Fitting a nanobody to a helix and a strand edge

How can a binder grip a surface that mixes positive charge, oily side chains and exposed backbone? Arginines invite acidic partners, nonpolar patches favor being covered, and the edge of a strand offers hydrogen bonds only to a chain that lines up with it. All three occur at this site on an RNA-binding protein from Candidatus Curtissbacteria, shown here as what may be a single domain. Every structure and outcome below is computed, and nothing has been measured.

The target sequence is: MFTQVGDLIKTLPKRSKTPDAIVALHVRRAFFDSLKKVCGDLPESVLKTARPTSFKKGVLTVKSPGLMSSELQMRAGGLMRDINETLGKKIVRSLRFRSF

The starting nanobody is: QVQLQESGGGLVQAGGSLTLSCAVSGLDDDIDYIGWFRQAPGKEREFVAAINWIGGSTYYTDSVKGRFTISRDNAKNTVFLQMNSLKPEDTAVYYCAAGQGLFDVDGRFTLKVDYWGQGTQVTVSS

This is the structural model for those sequences.
């Protein structure tokens, strides 16, 4: 039984290629979920300043204010590992952090 | 278009100091970092140091930590590499580079270079 699009992604690799746009949406959702877990010590107002702006060729790009960008960079390994765990496979290969 | 012009290379005795400069112009929206690579004879270019153009975060290769300092003067659009306690193994052509900072699964920094300078020779005599 499928209750969300994430369940659909877990089954598709067995049968067909998933469109890039659908993968990017799931990567962005996984990013927000992982942000709450890995950076849960930070206020919600600070977490909301981090914006995943693109996912291309395995690179997830995140924009945020300079101090938040530095915080994310220190936690990059933990974030990426949790994102890929949520997705069920190694989809995100690197993170790029951009500052305002 | 991005332009990078290095200066400050030369001959220096082991234990000495040297400051490299990179004049930066024409940066586009897609450049996050300015940094330095070096290439010794017979070797591939290797990363030395990088600084985030906006946020100022710095990264260094292990062999230069504590000896080299990267900095930026925003008013002069110039990035500097202060090199102290120089060793003969620091001898190389030093290239200014501009590009994107990428972090891998282990959290390690890599500079994906989009633009290169022409290079400046640094020679450290024993």
């Amino acid at each position: 039984m499928f209750t969300q699009v994430g369940d659909l992604i877990k089954t598709l690799p067995k049968r067909s290629k998933t469109p890039d746009a659908i993968v990017a949406l799931h990567v962005r959702r996984a990013f927000f979920d992982s942000l709450k877990k890995v950076c849960g010590d930070l206020p919600e107002s600070v977490l909301k300043t981090a914006r995943p702006t693109s996912f291309k060729k395995g690179v997830l790009t995140v924009k945020s204010p300079g101090l938040m960008s530095s915080e994310l960079q220190m936690r990059a390994g933990g974030l990426m590992r949790d994102i890929n765990e949520t997705l069920g496979k190694k989809i995100v290969r690197s993170l790029r952090f951009r500052s305002f | 278009q991005v332009q990078l012009q290095e200066s400050g290379g030369g001959l220096v005795q082991a234990g000495g100091s040297l400051t490299l400069s990179c004049a930066v112009s024409g940066l586009d929206d897609d450049i996050d970092y300015i940094g330095w690579f070096r290439q010794a004879p017979g070797k591939e270019r290797e990363f030395v140091a990088a600084i985030n153009w906006i946020g100022g975060s710095t990264y260094y290769t292990d062999s230069v930590k504590g000896r080299f300092t990267i900095s930026r003067d925003n008013a002069k659009n110039t990035v500097f590499l202060q090199m102290n306690s120089l060793k003969p193994e620091d001898t190389a052509v030093y290239y200014c580079a501009a590009g994107q900072g990428l972090f891998d699964v282990d959290g390690r920094f890599t500079l994906k270079v989009d633009y290169w300078g022409q290079g400046t020779q640094v020679t450290v005599s024993s």

Residues are numbered sequentially along each chain, with no antibody numbering scheme. The target presents a helix carrying Gln73, Ala76, Gly77 and Met80, and a strand running from Ser94 to Ser99. The binder approaches with acidic residues in its CDR1 loop, hydrogen-bonding side chains in CDR2 and several nonpolar ones in CDR3. Each step makes replacements in the parent sequence, meaning the best binder so far, and is compared with it.

What happens with I31T/D104N/G107F? The binder's Ile31 has no steady target contact, its Asp104 grazes the target's Gly77, Met80 and Arg93, and its Gly107 just reaches Gly77. Predicted binding is far weaker, and no reliable pose emerges. Such slight contacts do not explain the loss, although a ring in place of glycine could crowd the helix.

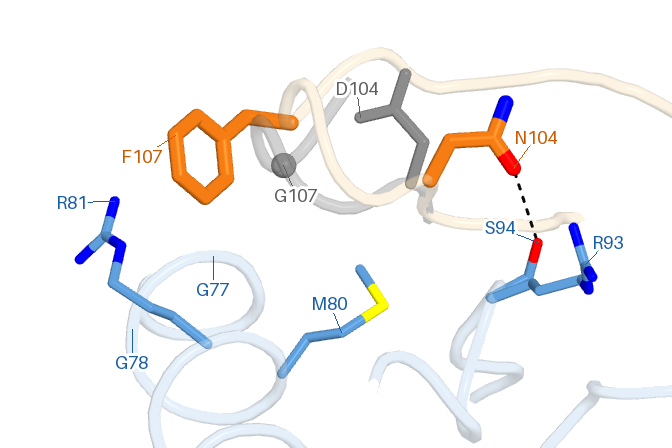
D104N and G107F near the target's Gly77, Met80 and Arg93, with old side chains gray, new ones orange and target residues blue. Throughout, dashed lines are the polar contacts of just the one model drawn; only those that persist from model to model count as bonds in the text.

Does D106E matter, given that the binder's Asp106 only brushes the target's Gly77 and Arg81? Predicted affinity is essentially unchanged, and the parent sequence stays. Glutamate brushes the same residues, so extra reach with the same charge seems to offer little here.

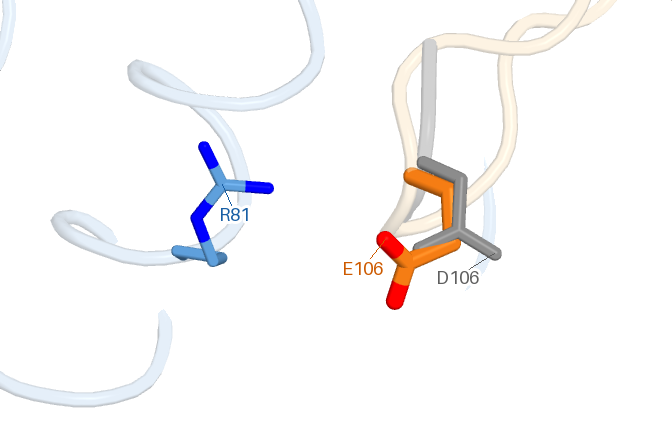
D106E beside the target's Arg81.

How does CDR3 respond to Q100I/G101S/V105I? Its Gln100 rests on the target's Arg96, its Gly101 skims the strand from Leu95 to Phe97, and its Val105 lies against Met80 with a backbone hydrogen bond to Arg81. The variant ranks far lower and cannot be placed with confidence. Added bulk or stiffness may disturb the loop, but no single replacement can be blamed.

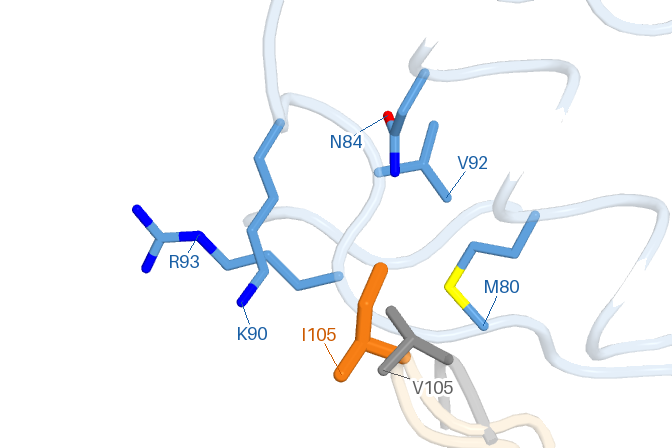
V105I near the target's Met80, Val92 and Arg93.

What about D32Q/N52S/F103I? The binder's Asp32 forms salt bridges with the target's Arg96 and Arg98, and its Asn52 lightly touches Gln73. Its Phe103 nestles against Gln73, Ala76 and Phe97 while pairing backbone to backbone with Leu95. The modelled interaction gets much weaker, leaving the pose uncertain. Giving up a charge pair and an aromatic ring together is a plausible cause.

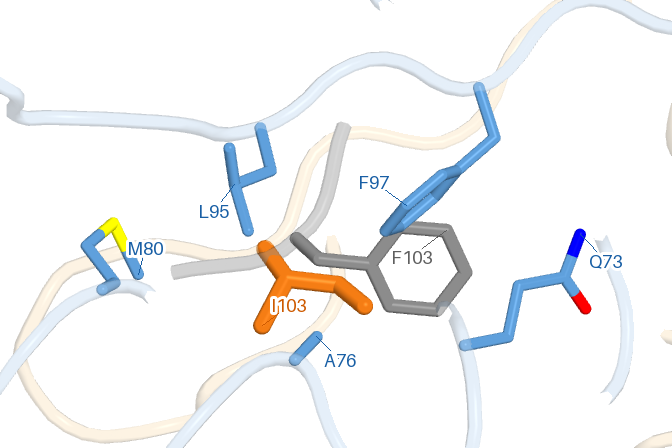
F103I among the target's Gln73, Ala76, Leu95 and Phe97.

Where does D30E/D32Y/G101N lead? The binder's Asp30 holds the target's Arg96 through a salt bridge and a backbone hydrogen bond, Asp32 pairs with both strand arginines, and Gly101 lies beside the strand. This design is far inferior by the score and has no dependable pose. Glutamate keeps its charge, but tyrosine cannot form a salt bridge, and asparagine may need more room than glycine leaves.

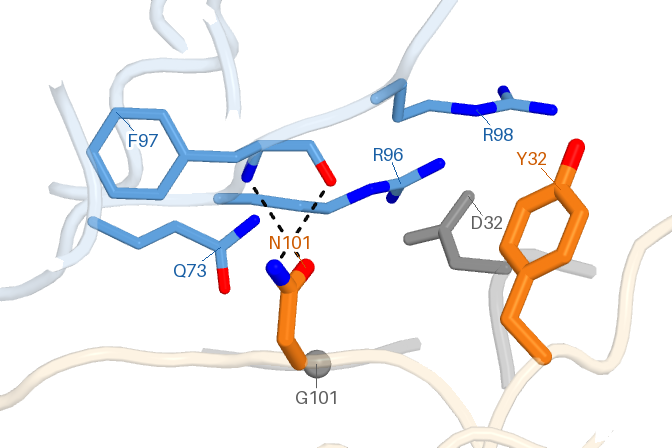
G101N and D32Y near the target's Arg96, Phe97 and Arg98.

What does F103Q do alone, putting an amide where the binder's ring meets the target's Gln73, Ala76 and Phe97? Predicted affinity decreases. Glutamine keeps those neighbors and the backbone bond to Leu95, so the difference probably lies in packing quality: a flexible polar chain covers this largely nonpolar patch less well than a ring.

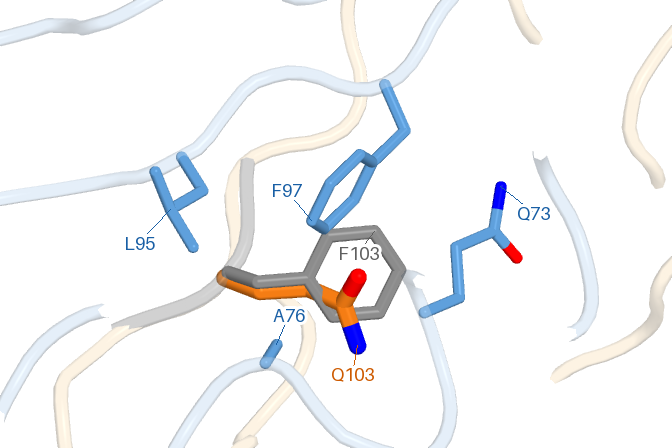
F103Q with the target's Gln73, Ala76, Leu95 and Phe97.

And D30E/F103N/G107K? These replace the binder's aspartate at the target's Arg96, its ring between helix and strand, and its glycine by Gly77. Predicted binding is much weaker, with no trustworthy placement. A small polar residue at 103 fits the packing argument, though lysine near an arginine-rich surface could also contribute.

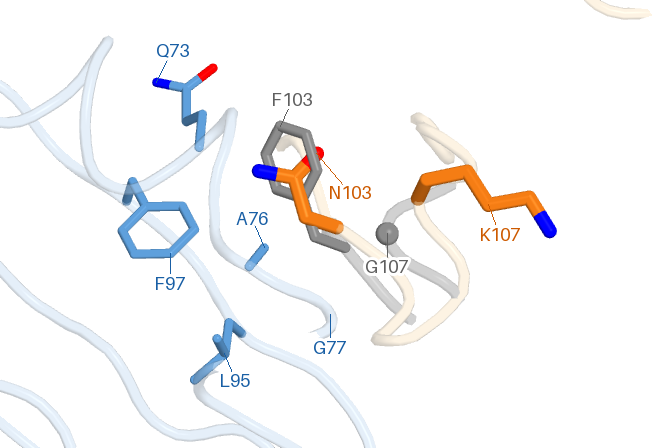
F103N and G107K, laid onto the parent's pose, near the target's Gln73, Gly77 and Phe97.

How does D29G/L102I/D104E fare? The binder's Asp29 makes a backbone hydrogen bond to the target's Arg98, its Leu102 leans on Arg96, and its Asp104 sits loosely by Met80 and Arg93. It ranks much lower, and the model finds no convincing complex. Glycine may loosen CDR1 and isoleucine branches closer to the backbone than leucine, but these effects cannot be separated.

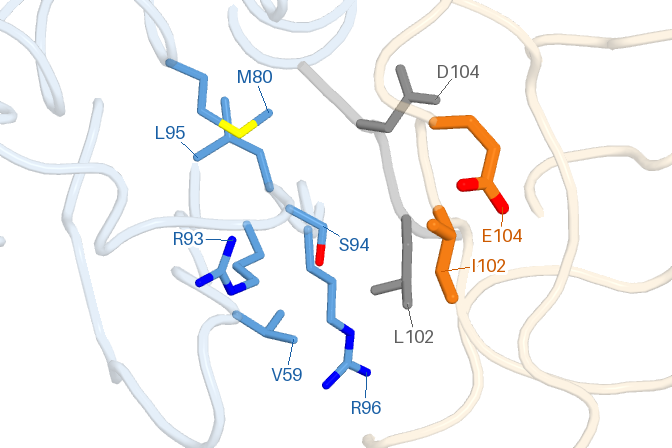
L102I and D104E, laid onto the parent's pose, near the target's Met80, Arg93 and Arg96.

What follows from D32Y/G101V/D104L, which changes the binder's partner for the target's Arg96 and Arg98, its glycine by the strand and its aspartate near Met80? Predicted affinity falls sharply, and the binding mode is unresolved. Leucine might suit a methionine neighbor, but any benefit could be hidden by the lost charge at 32 or crowding at 101.

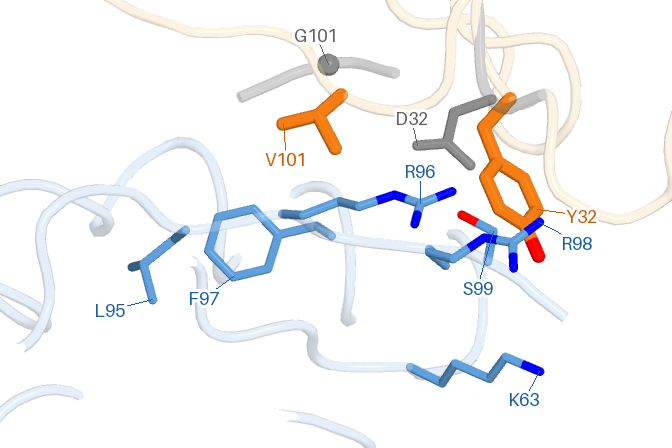
D32Y and G101V, laid onto the parent's pose, along the target's Arg96, Phe97 and Arg98.

Does F103Y alter things by adding a hydroxyl to the binder's ring against the target's Gln73, Ala76 and Phe97? The two designs rank about level, so the parent sequence is retained. Tyrosine preserves the packing and the Leu95 backbone bond, and adds a hydrogen bond to Gln73. The ring appears to be what counts, with the new bond perhaps only repaying the cost of taking the hydroxyl out of water.

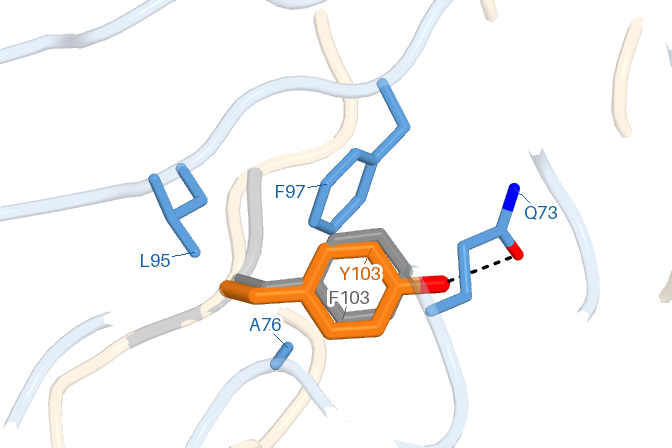
F103Y beside the target's Gln73, Ala76 and Phe97.

What is the effect of Y59D/Q100R/G107F? The binder's Tyr59 hydrogen-bonds to the target's Gln73, its Gln100 contacts Arg96, and its Gly107 barely meets Gly77. The modelled interaction becomes far weaker, with no settled pose. Arginine facing arginine may be repelled, aspartate may fall short of Gln73, and the ring at 107 may not fit.

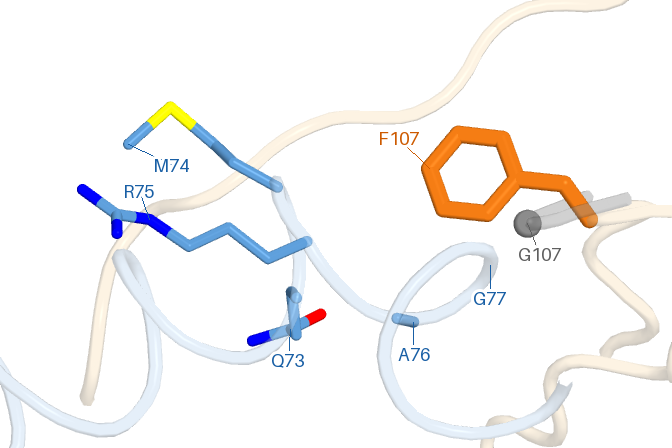
G107F beside the target's helix from Gln73 to Gly77.

How about D30Q/D104W/D106E? The binder's Asp30 is salt-bridged to the target's Arg96, while its Asp104 and Asp106 lie loosely near Gly77, the former also by Met80 and Arg93 and the latter by Arg81. This design is superior by the score and becomes the parent sequence, with all three replacements carried forward.

The pose shifts. Trp104 covers the target's Ala76, Gly77 and Met80, and its backbone hydrogen-bonds to Ser94 and Leu95. Gln30 makes a backbone bond to Arg98, and Glu106 has no steady contact. The binder's Asp32 and Asn52 gain bonds to the target's Ser99, and its Tyr59 now packs against Gln73. Lost are the salt bridges to Arg96, Gln100's packing there and Asp29's bond to Arg98. Burying a broad ring could outweigh exposed charge pairs, though this step alone cannot assign the credit.

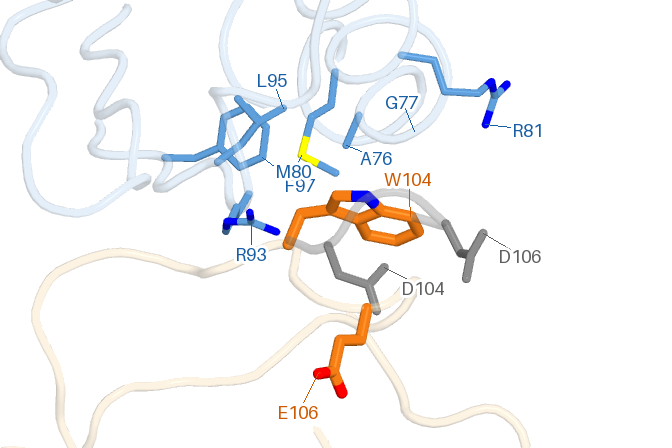
D104W and D106E near the target's Ala76, Gly77, Met80 and Arg81.

What comes of Y59Q, where the binder's tyrosine both lies against and hydrogen-bonds to the target's Gln73? Predicted affinity increases greatly, and Gln59 joins the parent sequence. It keeps both kinds of contact, while the binder's Asn52 loses its bond to the target's Ser99. The contacts do not explain so large a gain. Perhaps a flexible amide, able to donate and accept hydrogen bonds, meets Gln73 with better geometry.

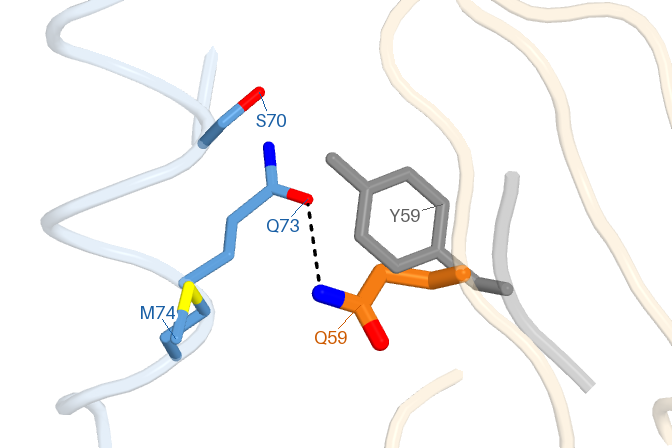
Y59Q with the target's Ser70, Gln73 and Met74.

How does this parent take I54Y/L102E/F109Y? The binder's Ile54 grazes the target's Phe100. Its Leu102 now packs against Gln73 and pairs its backbone with Phe97, and its Phe109 rests on Gln73 and Ala76. Predicted binding is far weaker, and no pose is credible. Placing a charge in leucine's packed position is one possible cause, but either tyrosine could share the blame.

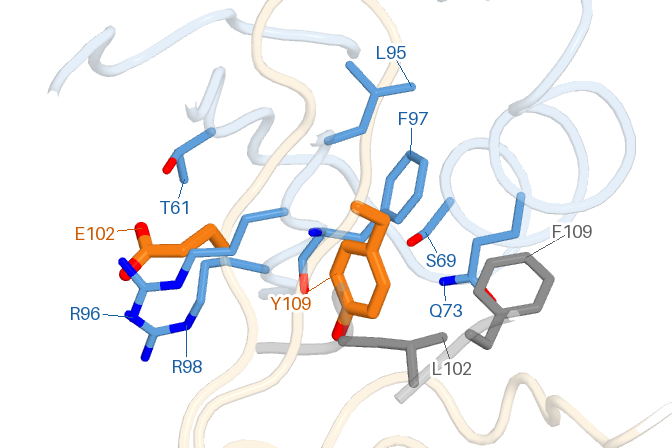
F109Y and L102E, laid onto the parent's pose, near the target's Gln73 and Phe97.

What does W104N do, exchanging the binder's ring over the target's Ala76, Gly77 and Met80 for a small amide? The design ranks far lower. Asparagine only brushes Met80 and Arg93, the backbone bonds at 104 disappear, and the pose shifts. CDR1 regains earlier contacts, including Asp32's salt bridge to the target's Arg96, while the binder's Gln59 stops packing on Gln73. Tryptophan therefore seems to hold the whole arrangement in place.

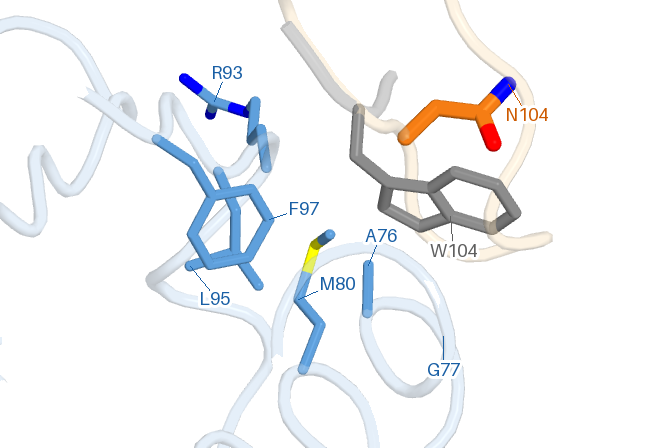
W104N near the target's Ala76, Gly77, Met80 and Leu95.

And F109I, which keeps a nonpolar side chain where the binder's phenylalanine meets the target's Gln73 and Ala76? The modelled interaction gets much weaker. Isoleucine makes no steady contact, and the binder's Leu102 also loses its packing on Gln73. The ring's reach and flat shape probably serve both to touch the helix and to support Leu102.

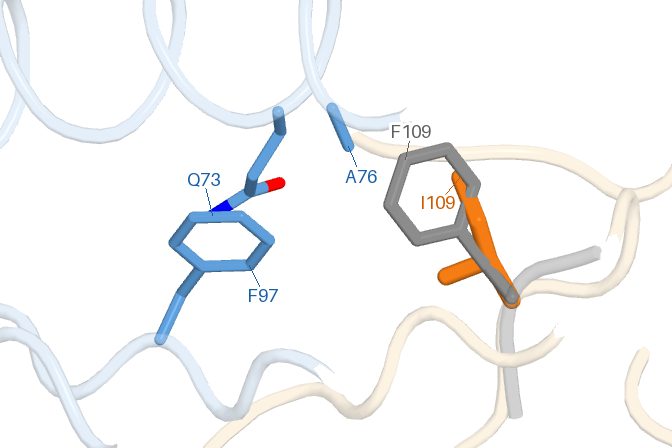
F109I near the target's Gln73, Ala76 and Phe97.

What happens when W104D puts the original aspartate in place of the binder's tryptophan on the target's Ala76, Gly77 and Met80? Predicted affinity drops steeply. Aspartate just skims Gly77, Met80 and Arg93, and the pose shifts with the same changes elsewhere as for asparagine. Since neutral and charged versions fare alike, the missing ring is the likely cause. Gln30 and Glu106 are still present and do not make up for it.

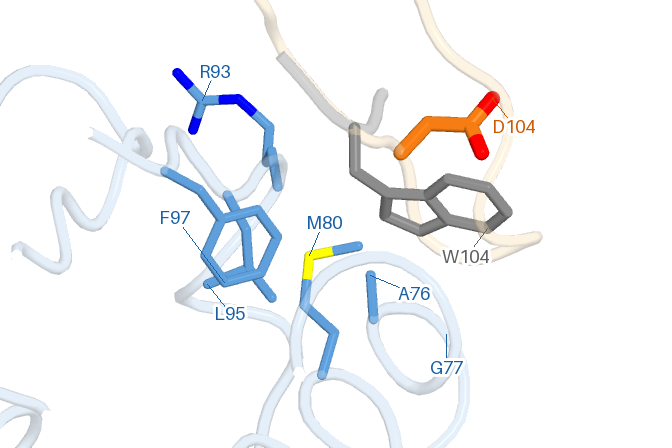
W104D near the target's Ala76, Gly77, Met80 and Arg93.

What does L102G mean for a binder position that touches the target's Gln73 with its side chain and Phe97 with its backbone? The variant is far inferior by the score, with no reliable pose. Glycine could still make the backbone bond in principle, which suggests that leucine's packing, or its restraint on the loop, is needed to keep that bond aligned.

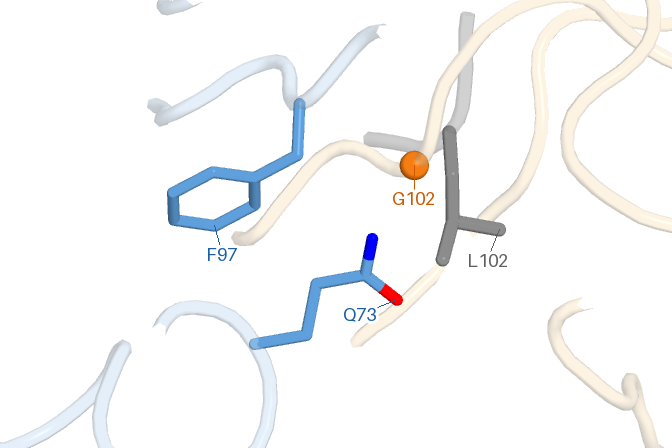
L102G beside the target's Gln73 and Phe97.

How does Q30Y/L102M/F109D turn out? The binder's Gln30 has a backbone bond to the target's Arg98, its Leu102 contacts Gln73 and Phe97, and its Phe109 lies on Gln73 and Ala76. Predicted binding is much weaker, and the complex cannot be confidently modelled. Losing the ring at 109 may be enough, as the isoleucine variant suggests, so methionine at 102 cannot be judged separately.

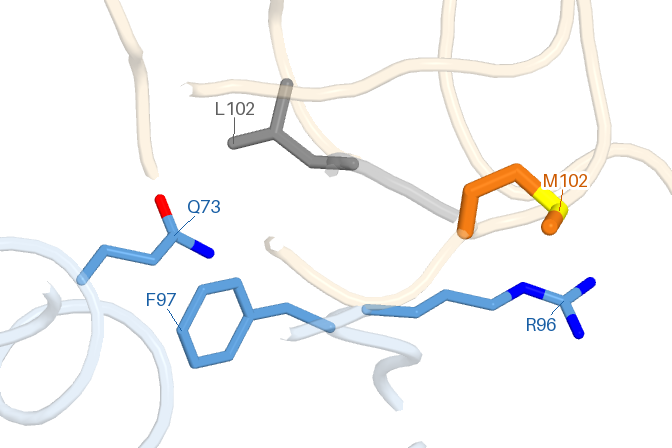
L102M, laid onto the parent's pose, near the target's Gln73, Arg96 and Phe97.

The best design overall carries D30Q/Y59Q/D104W/D106E. It ranks far higher than the starting nanobody, and its interface is predicted with confidence.

Its sequence is: QVQLQESGGGLVQAGGSLTLSCAVSGLDDQIDYIGWFRQAPGKEREFVAAINWIGGSTQYTDSVKGRFTISRDNAKNTVFLQMNSLKPEDTAVYYCAAGQGLFWVEGRFTLKVDYWGQGTQVTVSS

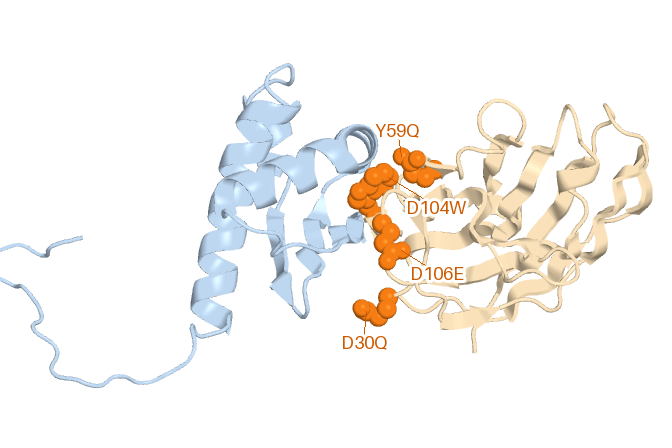
The whole final complex, with the target pale blue, the binder pale orange and side chains that differ from the start as orange spheres.

So what does this target want? The predictions favor a CDR3 that pairs with the strand's backbone while covering the neighboring helix. Tryptophan at binder position 104 does both, lying over the target's Ala76, Gly77 and Met80 and bonding to Ser94 and Leu95. Leucine at 102 links the target's Gln73 and Phe97, and phenylalanine at 109 covers Gln73 and Ala76. The binder's Phe103 ends up against the target's Val59 and Arg96, although its preference for an aromatic ring was tested only in the starting pose.

Around this core, the predictions favor glutamine at binder position 59, which joins the binder's Tyr33 in hydrogen-bonding to the target's Gln73. The binder's Asp32 supplies the salt bridge to the target's Arg98, while position 30 can do without a charge and 106 accepts either acid. They disfavor small polar residues at 104, glycine at 102 and loss of the ring at 109. Replacing the binder's Asp32, Gly101 or Gly107 also calls for caution, though those changes were only ever tried alongside others.